# Nanobody variants against a WGR domain-containing protein

Target, a WGR domain-containing protein from Candidatus Competibacteraceae bacterium (possibly a single domain of it): MQSTPHTQPTTMIYAVDTWQHLRWHKDTRYYDAQLHQDLWGQWVLTCAWGRRNSKLGQVRHTPCETYQQGLDLLQATIKRRKQRGYVLVES

Starting nanobody, numbered sequentially along the chain: DVQLQESGGGLVQAGGSLRLSCAASGSIFSIFSMGWWRQAPGKEREFVARIILRLLTTLADSVKGRFTISIDSAENTLALQMNRLKPEDTAVYYCFANRPRYYWGQGTQVTVSS

Here is the predicted structure of the unmutated complex.
Amino acid sequence: MQSTPHTQPTTMIYAVDTWQHLRWHKDTRYYDAQLHQDLWGQWVLTCAWGRRNSKLGQVRHTPCETYQQGLDLLQATIKRRKQRGYVLVES
Amino acid sequence: DVQLQESGGGLVQAGGSLRLSCAASGSIFSIFSMGWWRQAPGKEREFVARIILRLLTTLADSVKGRFTISIDSAENTLALQMNRLKPEDTAVYYCFANRPRYYWGQGTQVTVSS
């Protein structure tokens, strides 16, 4: 993002190196979870799923008040993927 | 910031066991992942084991079946149980934590004699 001193969002902190991304597979299905910040710096858990090699996937964005809330949601996601037989392929 | 303090290294005969510990300052519930890397003399650092959000564990192929990684939430510590040690496991073992950036301990020496 390019900004001038007058338009710079001085309260916005982006820590891109802290963004977390996990990807699972089960047979032909994938599940992707990314904890990241949106354009306003808000933490968001973005989950995407579907079948590999298909453009017919689903996406869900869950706003998080804090990074910690994002981590808690991500941990719950790990539990659910494991229970449903998904295998982690990227972390 | 997170401070990491390793302990439990030492000299052990091949076939023996050691348990490494890594104490973390602050809450481990805010740590994305914790784990261990090791470095033998003249070699690059090598991944050993990682636990993600206190649930999902991965181990290097060279240590699967011999090493176990765990977290004690009450003690705020990460542990690496190392069984059936081999001379090639000789290295300095470094604890790491991702919160949100990576932090490293000072390392603890493990020496496995023939």
């Amino acid at each position: 993002m390019q900004s001038t001193p007058h338009t710079q969002p001085t309260t916005m902190i982006y820590a891109v190196d802290t963004w977390q991304h996990l990807r699972w597979h089960k047979d032909t299905r994938y599940y992707d979870a990314q904890l990241h910040q949106d354009l306003w710096g808000q933490w968001v858990l973005t989950c995407a799923w579907g079948r590999r090699n298909s453009k017919l996937g689903q996406v869900r964005h869950t706003p998080c008040e804090t990074y910690q809330q994002g981590l808690d949601l991500l941990q719950a996601t790990i539990k659910r993927r494991k229970q449903r037989g998904y295998v982690l392929v990227e972390s | 910031d997170v401070q990491l303090q390793e302990s439990g290294g030492g000299l052990v005969q091949a076939g023996g066991s050691l348990r490494l510990s890594c104490a973390a300052s602050g809450s481990i519930f805010s740590i994305f992942s914790m784990g261990w890397w090791r470095q033998a003399p003249g070699k690059e650092r090598e991944f050993v084991a990682r636990i993600i959000l206190r649930l999902l564990t991965t181990l290097a192929d060279s240590v699967k079946g011999r090493f176990t990684i765990s977290i004690d939430s009450a003690e705020n510590t990460l542990a690496l149980q190392m069984n059936r040690l081999k001379p090639e496991d000789t290295a300095v073992y470094y604890c790491f934590a991702n919160r949100p950036r990576y932090y490293w301990g000072q390392g603890t020496q493990v020496t496995v004699s023939s």

All structures and effects described here were computed from models of the interface, and none was measured.

## CDR2 and the target's Leu71–Lys79 helix

Leu53→Asp + Pro100→Asn was predicted to destabilize the complex severely relative to the starting design, which remained the current lead. Leu53 in CDR2 had rested against the target's Leu71, Leu74, Gln75 and Ile78, with a backbone hydrogen bond to Gln75. Pro100 in CDR3 had lain against the target's Thr18 and Tyr67. The variant could not be placed reliably, so its contacts were unknown, but burying a carboxylate against such a hydrophobic patch would probably be costly.

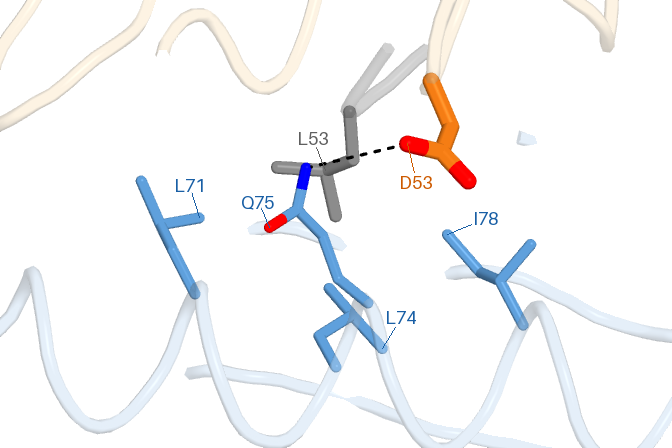
Leu53→Asp beside target Leu71, Leu74, Gln75 and Ile78, with the old side chain in gray, the new one in orange and target residues in blue. Dashes in these pictures mark polar contacts in a single prediction; the description keeps to bonds found in a majority of the models.

Ile31→Thr + Leu56→Tyr was a poorer predicted binder and was dropped. Ile31 in CDR1 had only grazed the target's Leu71, whereas Leu56 in CDR2 had sat against the target's Ile78 and Leu88. No dependable binding mode emerged. Tyrosine may have been too bulky for that aliphatic site, though the threonine could also have contributed.

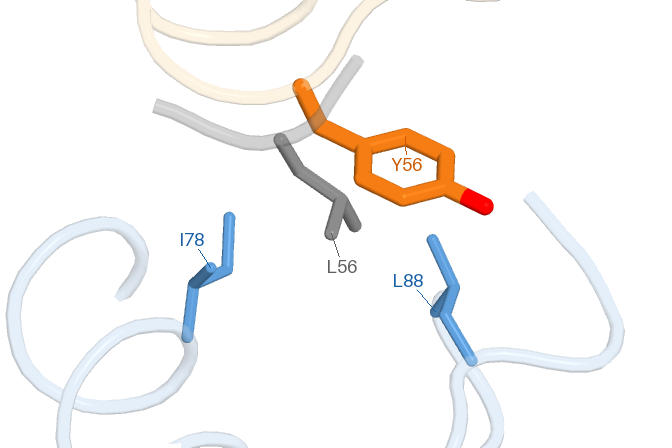
Leu56→Tyr with target Ile78 and Leu88.

Leu53→Asp + Tyr102→Arg was computed to be highly unfavorable, again leaving the position of the nanobody uncertain. Tyr102 in CDR3 had made no consistent contact with the target. With the same aspartate present in both this variant and the first, suspicion fell on the loss of Leu53's hydrophobic contacts, although that mutation was never tested alone.

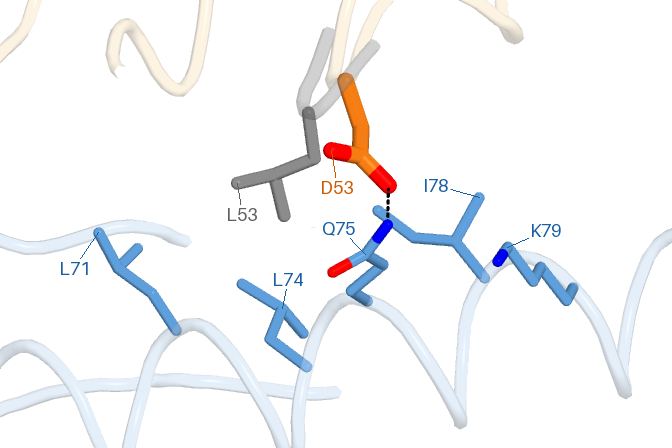
Leu53→Asp among target Leu71, Leu74, Gln75, Ile78 and Lys79.

Leu53→Ile + Leu56→Phe was predicted to weaken binding greatly, even though both positions stayed hydrophobic. The two leucines had flanked the target's Ile78, and the model found no convincing arrangement without them. Isoleucine branches closer to the backbone and phenylalanine brings a broad, flat ring, which suggested that shape mattered at one or both sites.

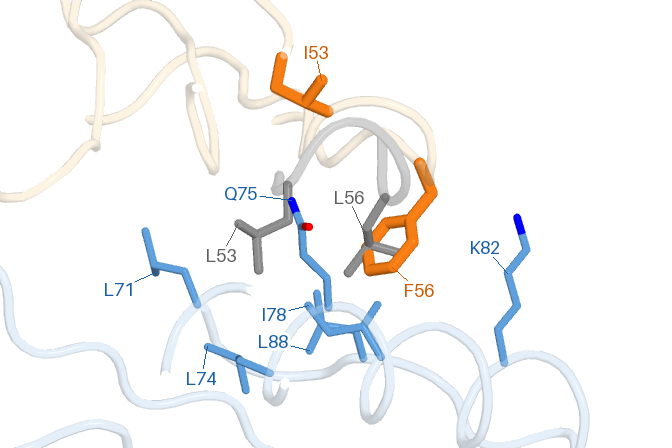
Leu53→Ile + Leu56→Phe near target Leu71, Leu74, Gln75, Ile78, Lys82 and Leu88.

Phe29→Thr + Leu53→Met was predicted to be harmful and yielded no trustworthy model of the complex. Phe29 in CDR1 had hydrogen-bonded to the target's Gln68 through its backbone, which threonine could in principle also do. Flexible methionine may have fitted the helix less well than leucine, or losing the ring at 29 may have altered CDR1.

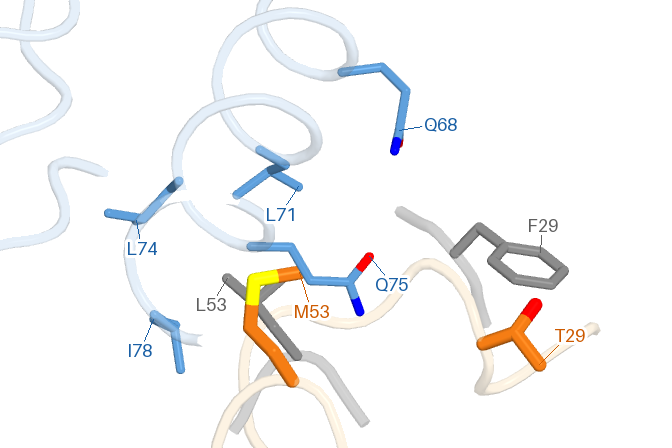
Phe29→Thr + Leu53→Met with target Gln68, Leu71, Leu74, Gln75 and Ile78.

Leu53→Phe + Leu55→Pro was computed to be unfavorable, so the starting design stayed in the lead. Leu55 had covered the target's Gln75, Ile78 and Lys79, further along the helix from Leu53. The variant's placement was unresolved. A ring at 53 might have crowded the helix, while proline at 55 would shorten the side chain's reach and constrain the loop.

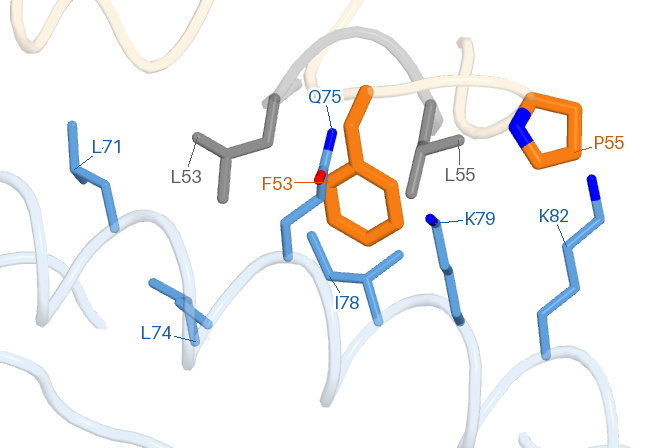
Leu53→Phe + Leu55→Pro, laid onto the earlier design's pose, with target Leu71, Leu74, Gln75, Ile78, Lys79 and Lys82.

## CDR1 and CDR2 near the target's Gln20 and Leu22

Ser30→Asn + Phe32→His gave a much poorer predicted binder with no well-defined position on the target. Ser30 had only brushed the target's Tyr67, Gln68 and Leu71. Phe32 had bridged the target's Gln20, on a strand, and its helical Leu71 and Leu74. Polar histidine plausibly suited those leucines less well, but its effect could not be separated from the asparagine's.

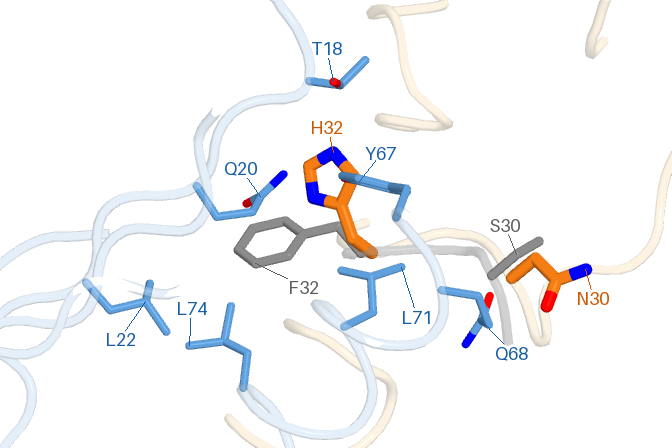
Ser30→Asn + Phe32→His amid target Thr18, Gln20, Leu22, Tyr67, Gln68, Leu71 and Leu74.

Ile52→Asp was predicted to be roughly harmless and did not displace the current lead. Ile52 in CDR2 had made glancing contact with the target's Leu22, Ile78, Leu88 and Ser91. The variant docked differently, with Asp52 just reaching the target's Leu39, so the result did not show that the original site tolerated a charge.

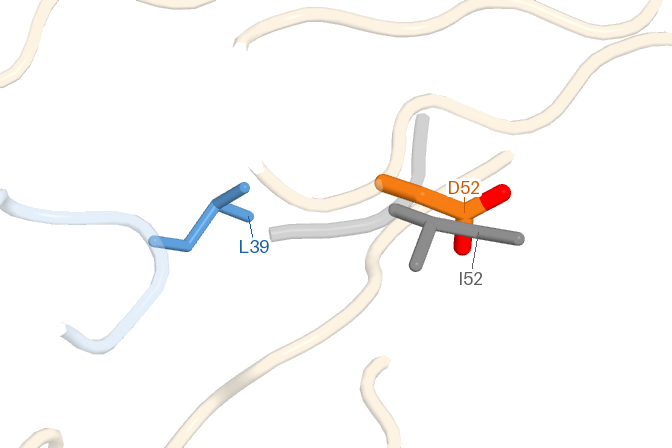
Ile52→Asp near target Leu39, with the old binder laid onto the new pose.

## Positions 100 and 101 of CDR3 and 54–56 of CDR2

Pro100→Gly was predicted to stabilize the complex, and this variant became the current lead. Proline's contacts with the target's Thr18 and Tyr67 gave way to light ones with Asp17 and Thr18. Elsewhere, the binder's Ile52 settled against the target's Leu22, while its Phe32 lost contact with the target's Leu74. Since the gain came with less contact at position 100 itself, proline may have held CDR3 in a shape that hindered the overall fit.

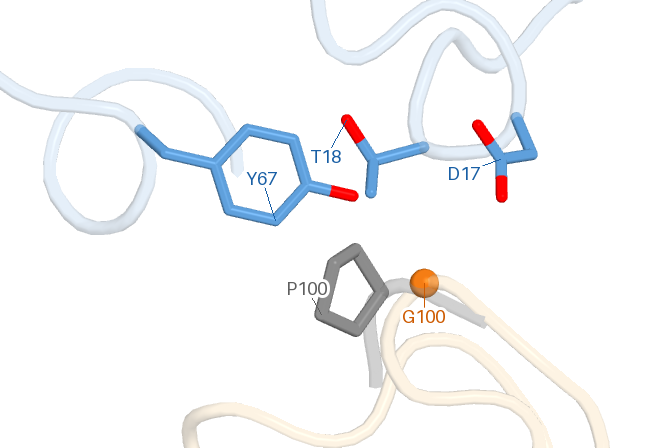
Pro100→Gly beside target Asp17, Thr18 and Tyr67.

Arg54→Leu + Leu56→Pro was predicted to weaken binding relative to the new lead and was set aside. The nanobody took up a different position, in which Leu54 met the target's Val16 and Trp19, whereas Arg54 had skimmed Gln75. Pro56 made no lasting contact in place of Leu56's hold on the target's Ile78 and Leu88. The new hydrophobic contacts apparently did not make up for leaving the original arrangement.

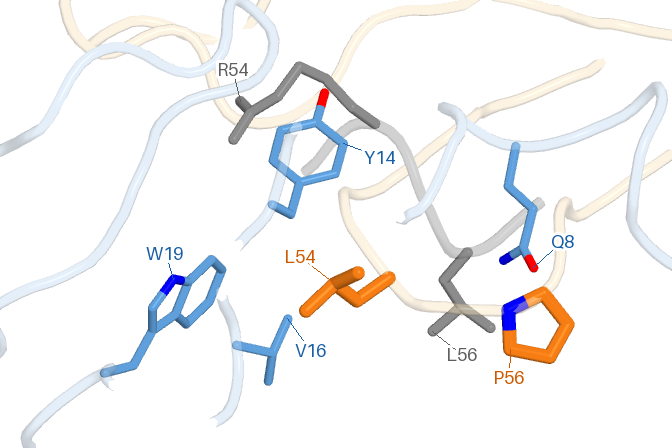
Arg54→Leu + Leu56→Pro with target Gln8, Tyr14, Val16 and Trp19, the old binder laid onto the new pose.

Phe29→Leu + Gly100→Pro was computed to be unfavorable, and Gly100 stayed. Leu29 kept the backbone hydrogen bond to the target's Gln68, and the restored proline again lay against the target's Thr18 and Tyr67. The result agreed with the earlier single mutation in disfavoring proline despite its closer contact, though Leu29 may have shared the blame.

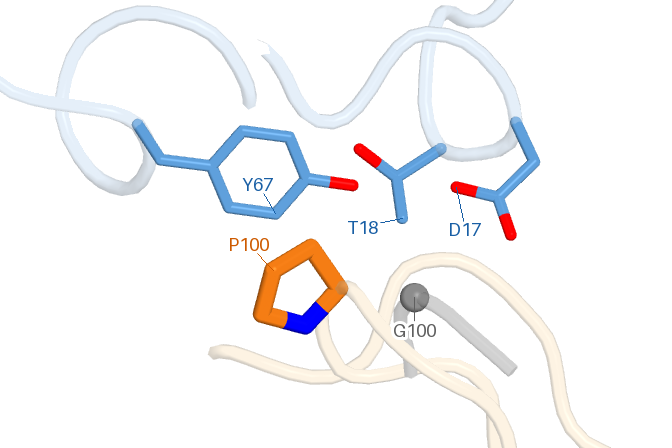
Gly100→Pro next to target Asp17, Thr18 and Tyr67.

Leu55→Ile + Arg101→Lys was a better predicted binder, and both mutations were carried forward in the current lead. Ile55 met the same target residues as leucine had: Gln75, Ile78 and Lys79. Neither arginine nor lysine at 101 engaged the target consistently. The contacts therefore did not explain the gain, and neither mutation could be credited alone.

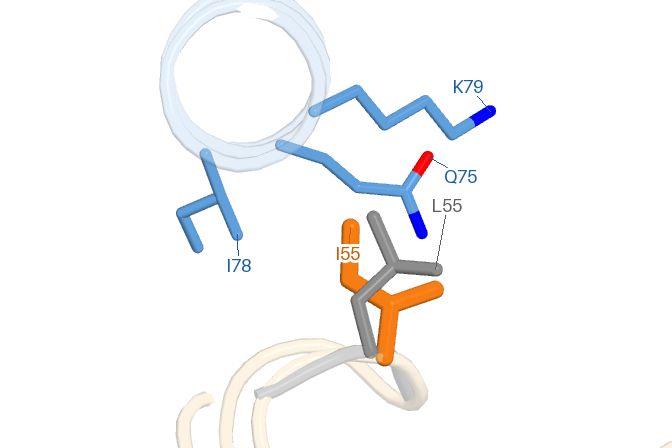
Leu55→Ile against target Gln75, Ile78 and Lys79.

## Position 52 and the target's Leu22 and Leu88

Ile52→Met + Thr58→Asp was predicted to be very harmful, and no reliable complex was obtained. In the current lead, Ile52 leaned on the target's Leu22 and Thr58 lightly touched the target's Leu88. A longer side chain at 52 could have disturbed the fit of CDR2, and a charge beside Leu88 could have added to the cost.

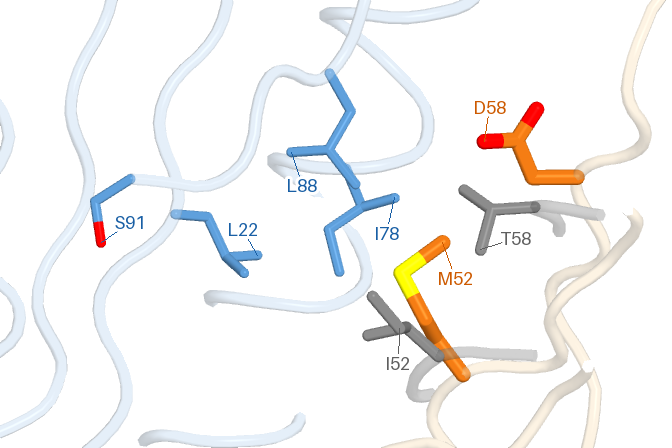
Ile52→Met + Thr58→Asp near target Leu22, Ile78, Leu88 and Ser91.

Ser30→Asn + Ile52→Met was likewise predicted to destabilize the complex sharply, with the binding mode left undetermined. Ser30 had been only marginally in contact with the target's Gln68 and Leu71. Met52 was a plausible cause, given Ile52's contact with the target's Leu22, but Asn30 had also appeared in an earlier, strongly unfavorable variant. Neither mutation was kept.

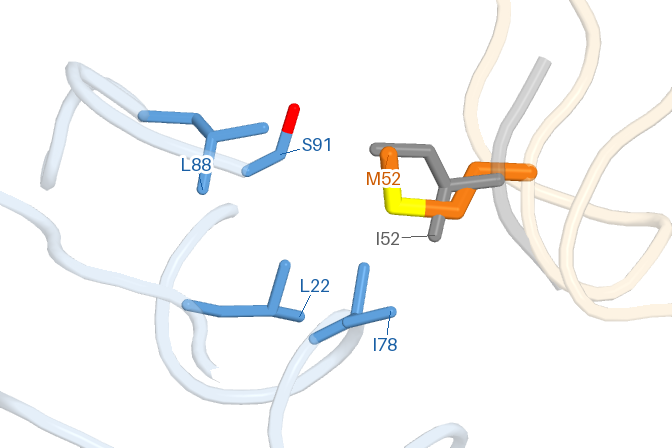
Ile52→Met with target Leu22, Ile78, Leu88 and Ser91.

## Position 32 and the CDR3 side of the interface

Phe32→Val + Leu56→Ile was computed to be far less favorable than the current lead. Phe32 had been touching the target's Gln20, Leu22 and Leu74, whereas Val32 met Gln20 and Leu71. Ile56 kept the target's Ile78 and Leu88 and added Trp24. These contacts did not readily explain so large a loss. Valine may have underfilled its space, or branching near the backbone may have fitted poorly at either position.

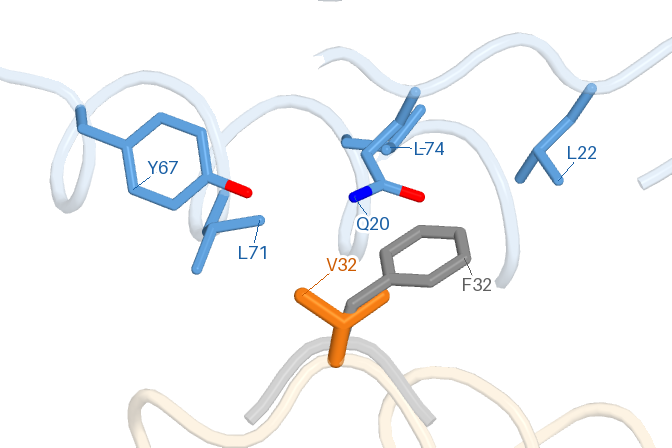
Phe32→Val among target Gln20, Leu22, Tyr67, Leu71 and Leu74.

Phe32→Leu + Gly100→Ala was predicted to strengthen binding greatly and took over as the current lead. Leu32 met the target's Gln20 and Leu71, as valine had, but its longer side chain may have filled the space better. Where glycine had hardly reached the target, Ala100 nestled against the target's Trp43 and Tyr67 and made a backbone hydrogen bond to Tyr67. A methyl group could supply nonpolar contact with these rings without proline's backbone constraint, although neither mutation was tested alone.

The nanobody also shifted. Its Arg54 gained a hydrogen bond to the target's Gln75, its Asn98 gained one to the backbone of the target's Thr18, and its Leu56 reached the target's Leu22. In exchange, binder Arg50 lost its hydrogen bond to target Ser91, and binder Ile52 and Ile55 let go of target Leu22 and Gln75, respectively.

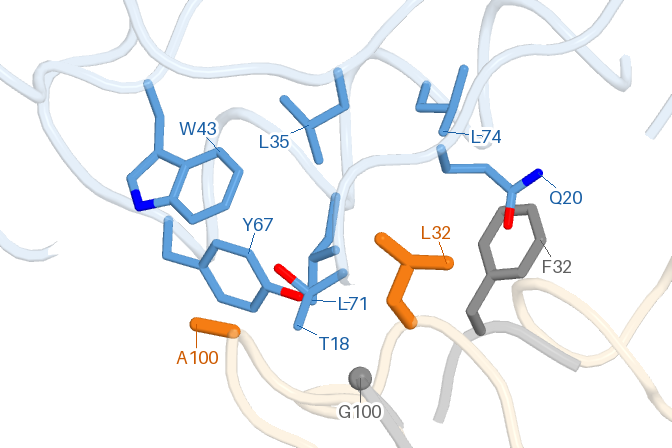
Phe32→Leu + Gly100→Ala with target Thr18, Gln20, Leu35, Trp43, Tyr67, Leu71 and Leu74.

Tyr102→Pro was predicted to be severely harmful and was rejected. Although it had no stable target contact in the starting design, Tyr102 now lay against the target's Asp17 and Thr18 and hydrogen-bonded to the backbone of Asp17. The variant could not be docked with confidence. Proline probably forfeited those interactions and may also have distorted CDR3.

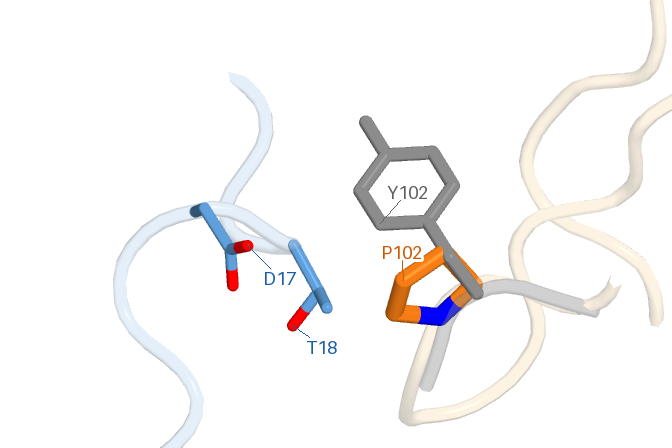
Tyr102→Pro, laid onto the earlier design's pose, beside target Asp17 and Thr18.

## The interface as a whole

The best design carried Phe32→Leu + Leu55→Ile + Pro100→Ala + Arg101→Lys. It was a far better predicted binder than the starting nanobody, and its interface was modelled with confidence.

Final sequence: DVQLQESGGGLVQAGGSLRLSCAASGSIFSILSMGWWRQAPGKEREFVARIILRILTTLADSVKGRFTISIDSAENTLALQMNRLKPEDTAVYYCFANRAKYYWGQGTQVTVSS

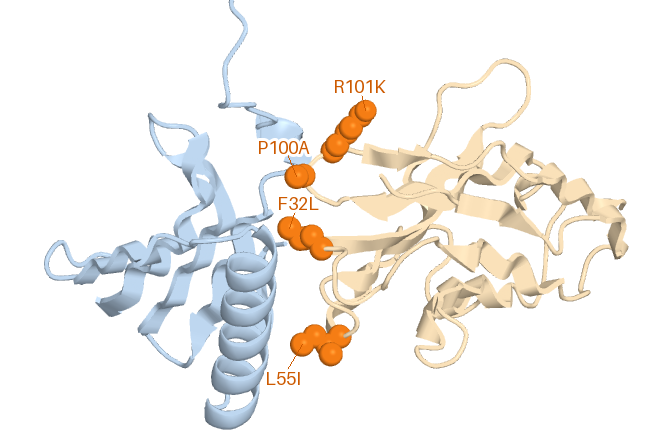
The whole final complex, with the target in pale blue, the binder in pale orange and side chains that differ from the start as orange spheres.

The predictions favored aliphatic side chains along the target's Leu71–Lys79 helix and the neighboring strands. Binder Leu53 covered target Leu71, Leu74, Gln75 and Ile78, and binder Leu56 covered target Leu22, Ile78 and Leu88. Every variant that replaced either leucine fared worse, though each included a second mutation. Binder Ile55 suited target Ile78 and Lys79, while binder Leu32 and Ile52 met target Gln20, with Leu32 also reaching Leu71.

In CDR3, the models favored a small residue other than proline at 100, with alanine against the target's Trp43 and Tyr67, and a tyrosine at 102 beside the target's Asp17 and Thr18. The binder's Arg99 added contact with target Tyr67. Hydrogen bonds ran from the binder's backbone at 29, 53 and 100 to target Gln68, Gln75 and Tyr67, and from binder Arg54, Thr58, Asn98 and Tyr102 to target Gln75, Ser91, Thr18 and Asp17, respectively.

The clearest things to avoid, according to the predictions, were prolines at binder positions 100 and 102. Evidence from paired mutations also argued against a charge at 53, aromatic rings at 53 or 56, proline at 55 or 56, histidine or valine at 32, methionine at 52 and asparagine at 30.